An aspartate on a helix, flanked by leucines, sits at the centre of this site on the molybdopterin synthase sulfur carrier subunit from the TACK group of archaea.

Target sequence: MKILVEVYGVLREIMGWKKMTYKVEDGLTVASLLDLILEEYPKARDVILEGGAVKDYVKVLIDGRDFRFIEGLKTKLRDGSVVSIFPPAGGG

Starting nanobody: QLQLVESGGGLVQAGGSMRLSCAASGSIAMYPMGWHRQAPGKQRELVAAISFLLTGYDDSVKGRFTISRDNTKNTVYLQMNSLKVEDTAVYYCARVRVRDLRALYWGQGTQVTVSS

Co-folded model of the target and the binder:
């Protein structure tokens, strides 16, 4: 399936793009998608993670909804899902 | 490539516990890591893996084994509880890929023998 990943703020500088289509296996979770991204872009780890968890001020939106209000890291993605990643505001 | 050295294996009675360690020659913070095992006459199989956000286990060890890491000591651990005779194998520490948990390389292994 295809997932559109949109990144904002400092993540655009780290990754070198604003939007990227990921071709992934069906039923991939948010945690699994983030693990793939963080393996490819190590400098994003300290922006997104603290102590093995997504930082409280980092937003991960699944089709405009915060993942924490769905099933968190266990949220399953669908073909055509749009995942938007916002780093902490103000310097992060 | 990291050099990986497993230790902590040995003989243990069924129902017992054992902790394996994997010392790496450099930083492991950048890499997903895992444990594989090879029983006599069988193919090497994944036992457990640890990434940035996830841990994963083979169904045969879920609830009994726990993978962990200490990035400050460049060490990966496998805590094995409620050991069974069928857990007898050579256990290998590995660097794995996130997408399929395939071992990219592994150490020399440590023997675990579970007696009834």
């Amino acid at each position: 399936m295809k997932i559109l990943v949109e990144v904002y703020g400092v993540l655009r500088e780290i990754m070198g793009w604003k939007k990227m289509t990921y071709k992934v296996e069906d039923g991939l979770t948010v945690a699994s998608l983030l693990d793939l991204i963080l393996e490819e872009y190590p400098k994003a780890r300290d922006v997104i993670l603290e102590g093995g968890a997504v930082k409280d001020y980092v937003k991960v939106l699944i089709d405009g909804r915060d993942f924490r209000f769905i099933e968190g890291l266990k949220t399953k993605l669908r073909d055509g899902s749009v995942v938007s990643i916002f780093p902490p505001a103000g310097g992060g | 490539q990291l050099q990986l050295v497993e230790s902590g294996g040995g003989l243990v009675q069924a129902g017992g516990s054992m902790r394996l360690s994997c010392a790496a020659s450099g930083s492991i913070a950048m890499y997903p890591m895992g444990w594989h095992r090879q029983a006599p006459g069988k193919q090497r199989e994944l036992v457990a893996a640890i990434s940035f956000l996830l841990t994963g286990y083979d169904d045969s060890v879920k609830g009994r084994f726990t993978i962990s890491r200490d990035n400050t000591k460049n060490t990966v651990y496998l805590q094995m509880n409620s050991l069974k005779v069928e857990d007898t194998a050579v256990y290998y520490c590995a660097r794995v890929r996130v997408r399929d948990l395939r071992a990219l390389y592994w150490g020399q292994g440590t023997q675990v023998t579970v007696s009834s």

That aspartate, target Asp35, initially forms hydrogen bonds with binder Ser51, Phe52 and Leu53 in CDR2. CDR1 meets target Pro42 and Arg45, while CDR3 lies against target Asp35, Leu36 and Glu39. Numbering runs sequentially along each chain, following no antibody scheme.

Each trial makes one swap in the incumbent, the best binder so far. All structures and binding changes here are computed predictions, not laboratory observations.

## Trial 1: V96R

Does V96R make the binder stick better to the target?

Result: No, predicted binding is worse. Binder Val96 in CDR3 only grazes target Glu39. Arginine could in principle pair with that acid, but the variant has no reliably modelled pose.

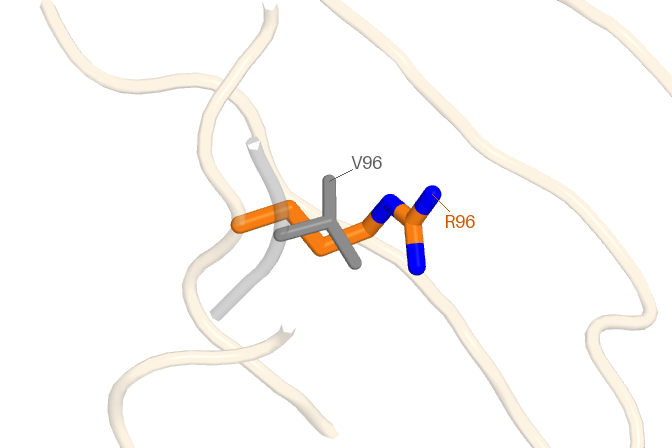
V96R, with no target residue near enough to draw; close-ups show the old side chain in gray, the new in orange and target residues in blue. Each close-up shows one of several predicted models, with close polar atoms joined by dashes; the text counts only contacts that most of the models share.

## Trial 2: L53K

Does L53K improve recognition of the target?

Result: No, predicted recognition worsens. Binder Leu53 nestles among target Leu34, Leu49 and Leu73. The lysine variant cannot be placed with confidence, plausibly because burying a charge among leucines is costly.

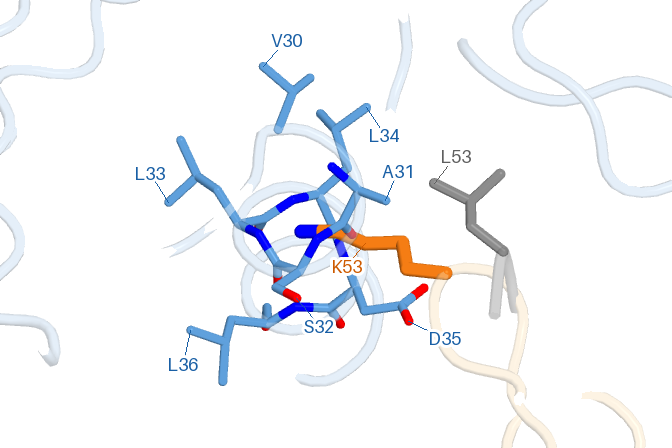
L53K overlaid on the incumbent's pose, beside target residues Val30 through Leu36.

## Trial 3: V98H

Is binding impaired by V98H?

Result: Yes, it is predicted to be impaired. Binder Val98 in CDR3 rests against target Asp35, Leu36 and Glu39. Histidine leaves the pose uncertain, and its larger, polar ring may fit this helix surface poorly.

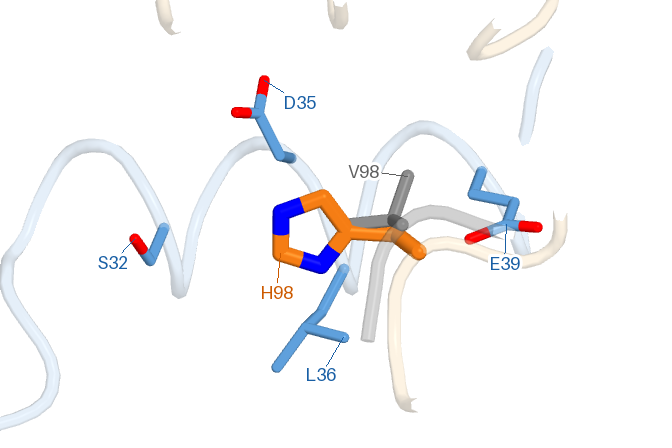
V98H with target Ser32, Asp35, Leu36 and Glu39.

## Trial 4: V98K

Does V98K hurt or help binding?

Result: It hurts predicted binding. Two of the target residues touching binder Val98 are acidic, yet lysine yields no dependable pose. Opposite charge apparently cannot replace valine's compact fit.

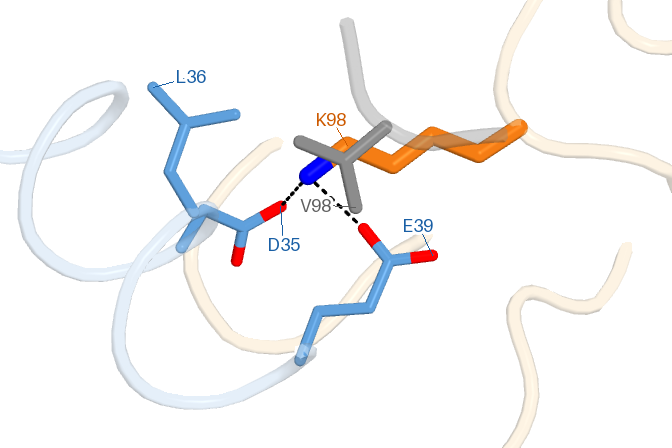
V98K beside target Asp35, Leu36 and Glu39.

## Trial 5: V98P

Where does the V98P variant stand relative to the incumbent?

Result: Behind it in predicted binding. Proline is compact and nonpolar like valine, but it constrains the backbone, and its pose is unresolved. Together, the swaps at binder position 98 suggest that valine's particular shape suits the target helix.

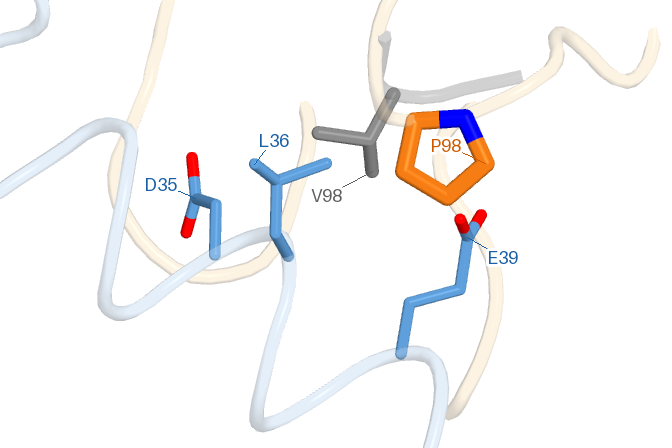
V98P superimposed on the incumbent's pose, with target Asp35, Leu36 and Glu39.

## Trial 6: V96W

Is the V96W variant a stronger binder than the incumbent?

Result: No, it is predicted to be weaker. Valine's marginal contact with target Glu39 explains little, and the variant has no trustworthy pose. Tryptophan and arginine are both large, so binder position 96 may have limited room.

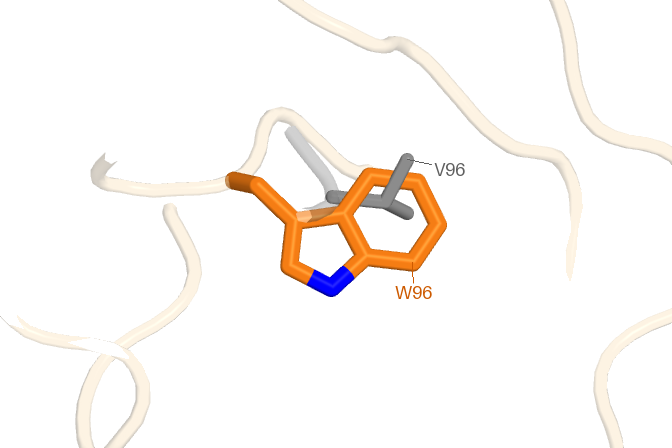
V96W overlaid on the incumbent's pose, with no target residue close enough to show.

## Trial 7: M30D

Does M30D make the binder hold the target better?

Result: Yes, it improves predicted binding. Binder Met30 in CDR1 leans on target Pro42, whereas Asp30 forms a salt bridge and a backbone hydrogen bond with target Arg45. The charge pairing probably outweighs the loss of binder Ala29's backbone bond to that arginine. M30D is carried forward.

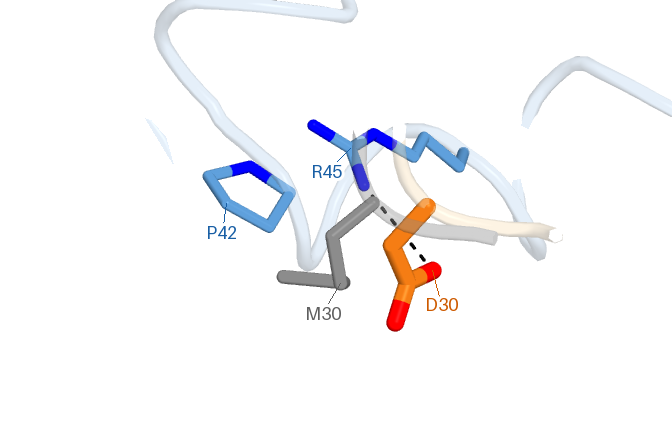
M30D with target Pro42 and Arg45.

## Trial 8: L53K

With Asp30 in the binder, does L53K confer improved recognition?

Result: No, predicted recognition is far worse. Binder Leu53 now touches target Ala31 and Ala53 as well as the three leucines, and its backbone bonds to target Asp35. Lysine again gives no reliable pose, consistent with a pocket that needs a nonpolar occupant.

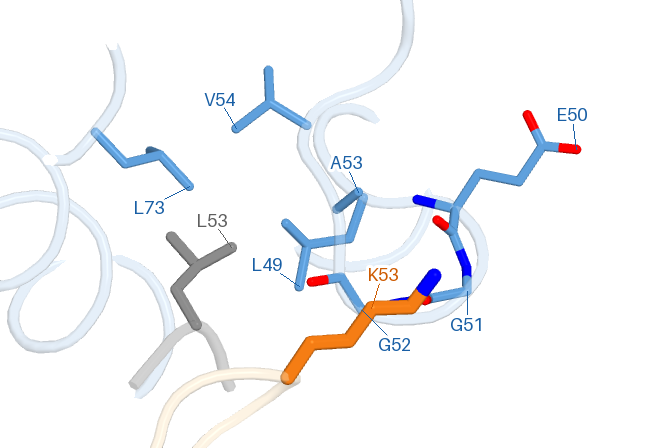
L53K placed on the incumbent's pose, with target Leu49 through Val54 and Leu73.

## Trial 9: R99L

Does R99L impair binding?

Result: Yes, computed binding is impaired. Binder Arg99 in CDR3 lies against target Leu36. Leucine might seem a natural partner there, but the variant's placement is uncertain, and that contact alone does not explain the loss.

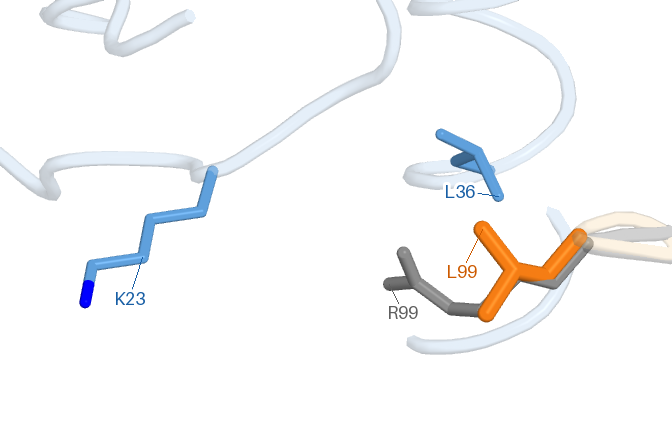
R99L with target Lys23 and Leu36.

## Trial 10: L54Q

Does L54Q hurt or help binding?

Result: It helps predicted binding. Binder Leu54 in CDR2 rests on target Ala31 and Ser32. Glutamine keeps the alanine contact and hydrogen-bonds to target Ser32 and Asp35, so its amide likely suits this polar patch better. Binder Phe52 also gains contact with target Leu49, and binder Leu53 with target Val54. L54Q joins the incumbent.

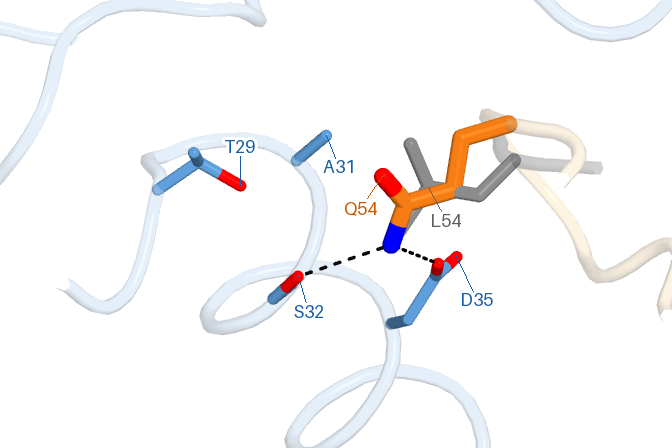
L54Q with target Thr29, Ala31, Ser32 and Asp35.

## Trial 11: F52L

Where does the F52L variant stand against the incumbent?

Result: Far behind in modelled binding. Binder Phe52 spans target Asp35, Leu38, Glu39, Arg45 and Leu49. Leucine keeps only the last two and loses the backbone bond to target Asp35, while binder Leu53's contacts shift. The broad aromatic ring seems necessary to cover the helix.

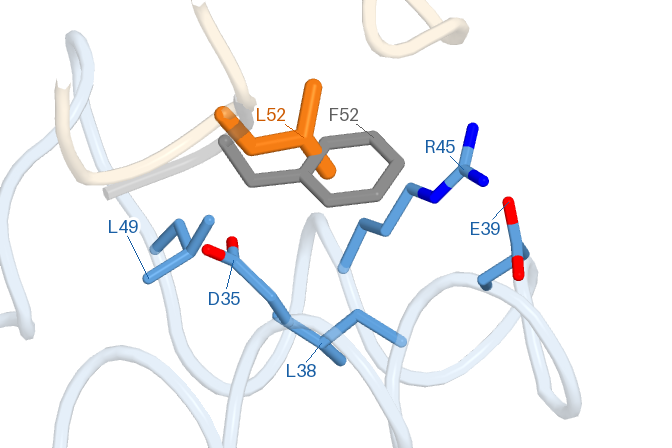
F52L with target Asp35, Leu38, Glu39, Arg45 and Leu49.

## Trial 12: F52V

Is the F52V variant a stronger binder than the incumbent?

Result: No, it is predicted to be far weaker. Valine likewise reaches only target Arg45 and Leu49, and binder positions 52 and 53 both lose their backbone bonds to target Asp35. Removing the ring appears to unsettle the neighbouring backbone too.

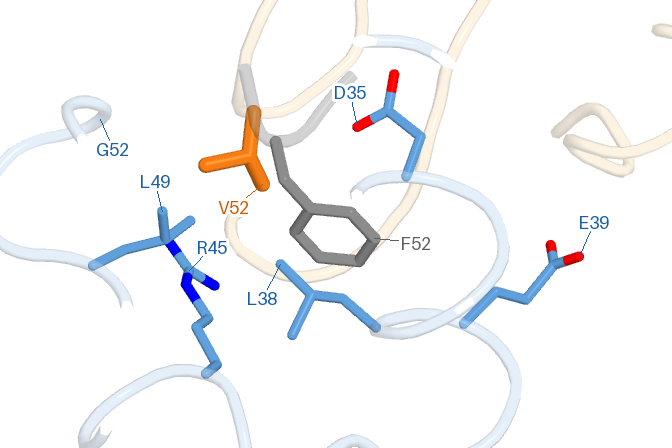
F52V with target Asp35, Leu38, Glu39, Arg45, Leu49 and Gly52.

## Trial 13: P32A

Does P32A make the binder stick better?

Result: Yes, predicted binding improves. Binder Pro32 in CDR1 merely brushes target Glu39, and alanine makes no lasting target contact. Elsewhere, binder Asp30 gains target Pro42 but loses its backbone bond to target Arg45, binder Leu53 gains target Ala31, and binder Phe52 leaves target Arg45 and Leu49. These mixed changes do not explain the gain, though removing proline may let the loop relax. P32A is kept.

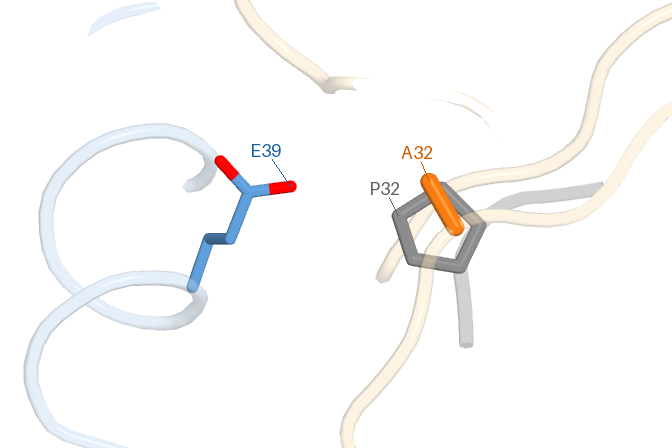
P32A beside target Glu39.

## Trial 14: A29K

Does A29K improve recognition of the target?

Result: No, modelled recognition worsens. In the incumbent, binder Ala29 again has its backbone bond to target Arg45. Lysine loses it and scarcely reaches target Asp46. Binder Asp30 picks up a backbone bond to that arginine, but other contacts go, including binder Arg99's hydrogen bond to the backbone of target Lys23. A long, positive side chain may be unwelcome near an arginine.

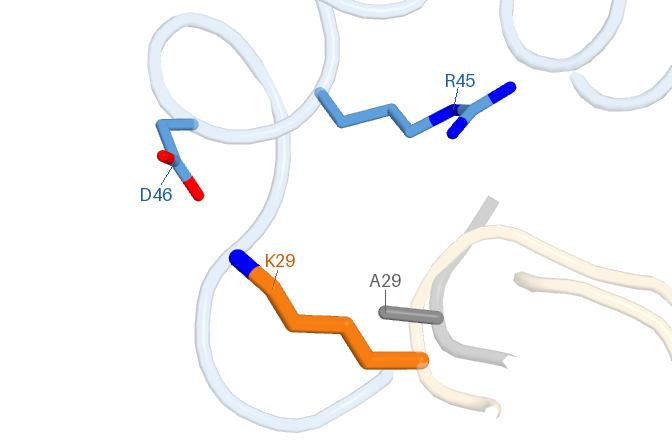
A29K with target Arg45 and Asp46.

## Trial 15: F52V

With Ala32 in the binder, is binding impaired by F52V?

Result: Yes, predicted binding is severely impaired. Binder Phe52 covers target Asp35, Leu38 and Glu39 and bonds to the aspartate through its backbone. Valine touches only target Arg45, and binder Leu53 loses target Leu73. Again, the ring's hold on the helix appears to be what matters.

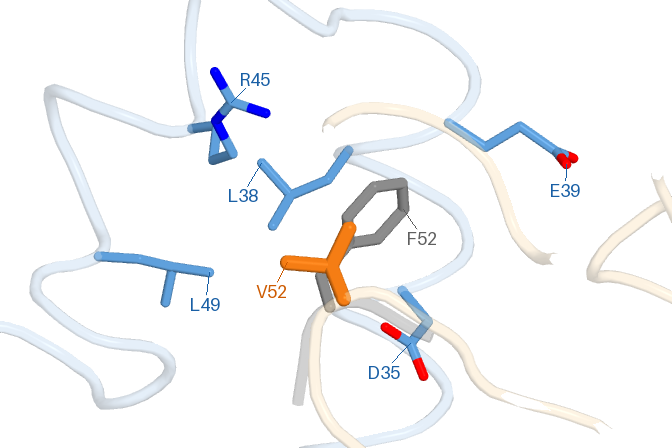
F52V beside target Asp35, Leu38, Glu39, Arg45 and Leu49.

## Trial 16: Q54T

Does Q54T hurt or help binding?

Result: Neither, as predicted binding stays about the same. Binder Gln54 hydrogen-bonds to target Ser32 and Asp35. Threonine touches target Ala31 and bonds to the aspartate through both side chain and backbone, while binder Ser51 loses its own bond there. The gains and losses may cancel. The incumbent keeps Gln54.

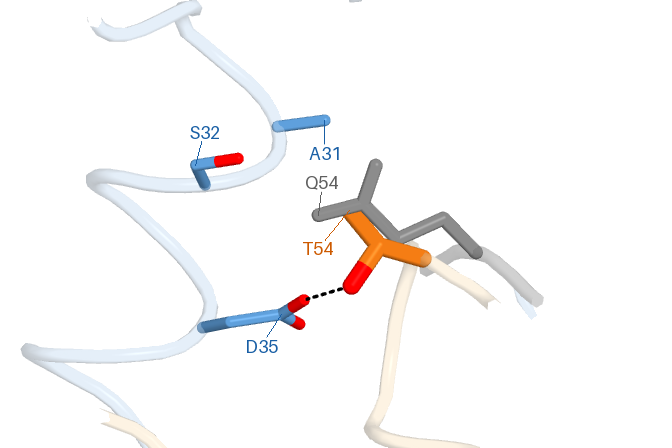
Q54T with target Ala31, Ser32 and Asp35.

## Trial 17: S51G

Where does the S51G variant stand relative to the incumbent?

Result: Far behind in predicted binding. Binder Ser51 hydrogen-bonds to target Asp35, which glycine hardly touches, and binder Gln54 loses its bond to that aspartate too. Since Q54T tolerates losing the serine's bond, the damage here may reflect the combined loss or a floppier CDR2.

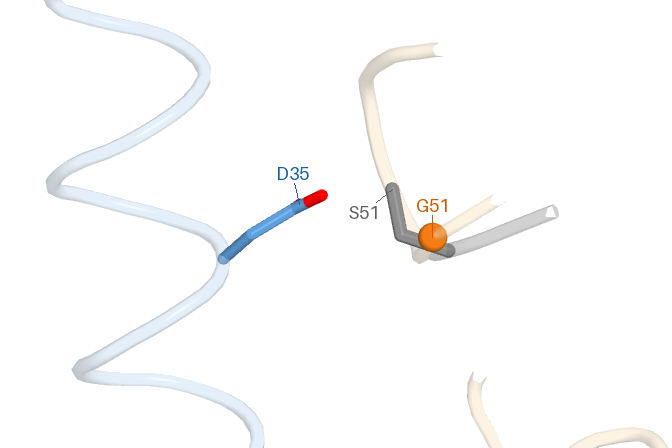
S51G beside target Asp35.

## What the target wants

The best design overall carries M30D, P32A and L54Q. It is predicted to bind far better than the start, with a confidently modelled interface.

Final sequence: QLQLVESGGGLVQAGGSMRLSCAASGSIADYAMGWHRQAPGKQRELVAAISFLQTGYDDSVKGRFTISRDNTKNTVYLQMNSLKVEDTAVYYCARVRVRDLRALYWGQGTQVTVSS

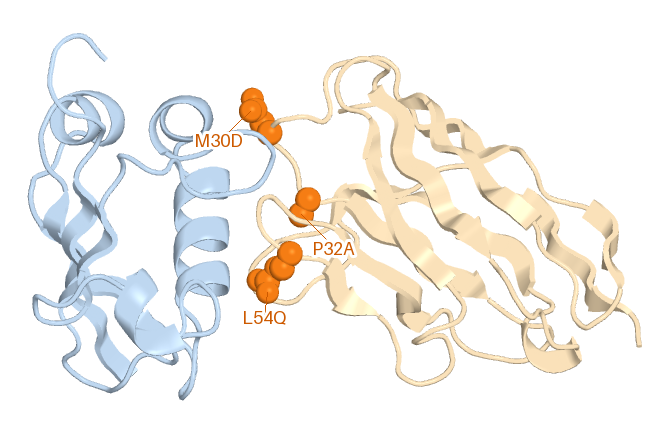
The whole final complex, with the target pale blue, the binder pale orange and side chains that differ from the start as orange spheres.

The predictions favor a CDR2 built around target Asp35. That means serine at binder position 51 for a hydrogen bond, phenylalanine at 52 to cover the helix, leucine at 53 for the nonpolar pocket, and polar glutamine or threonine at 54. In CDR1, they favor aspartate at 30 to pair with target Arg45, and alanines at 29 and 32. In CDR3, they favor compact valines at 96 and 98, with arginine at 99 reaching target Lys23 and Leu36.

They weigh against glycine at binder position 51, smaller aliphatic side chains at 52, bulk at 96, histidine or proline at 98, and leucine at 99. Despite the site's acidic residues, they also disfavor lysine at 29, 53 and 98.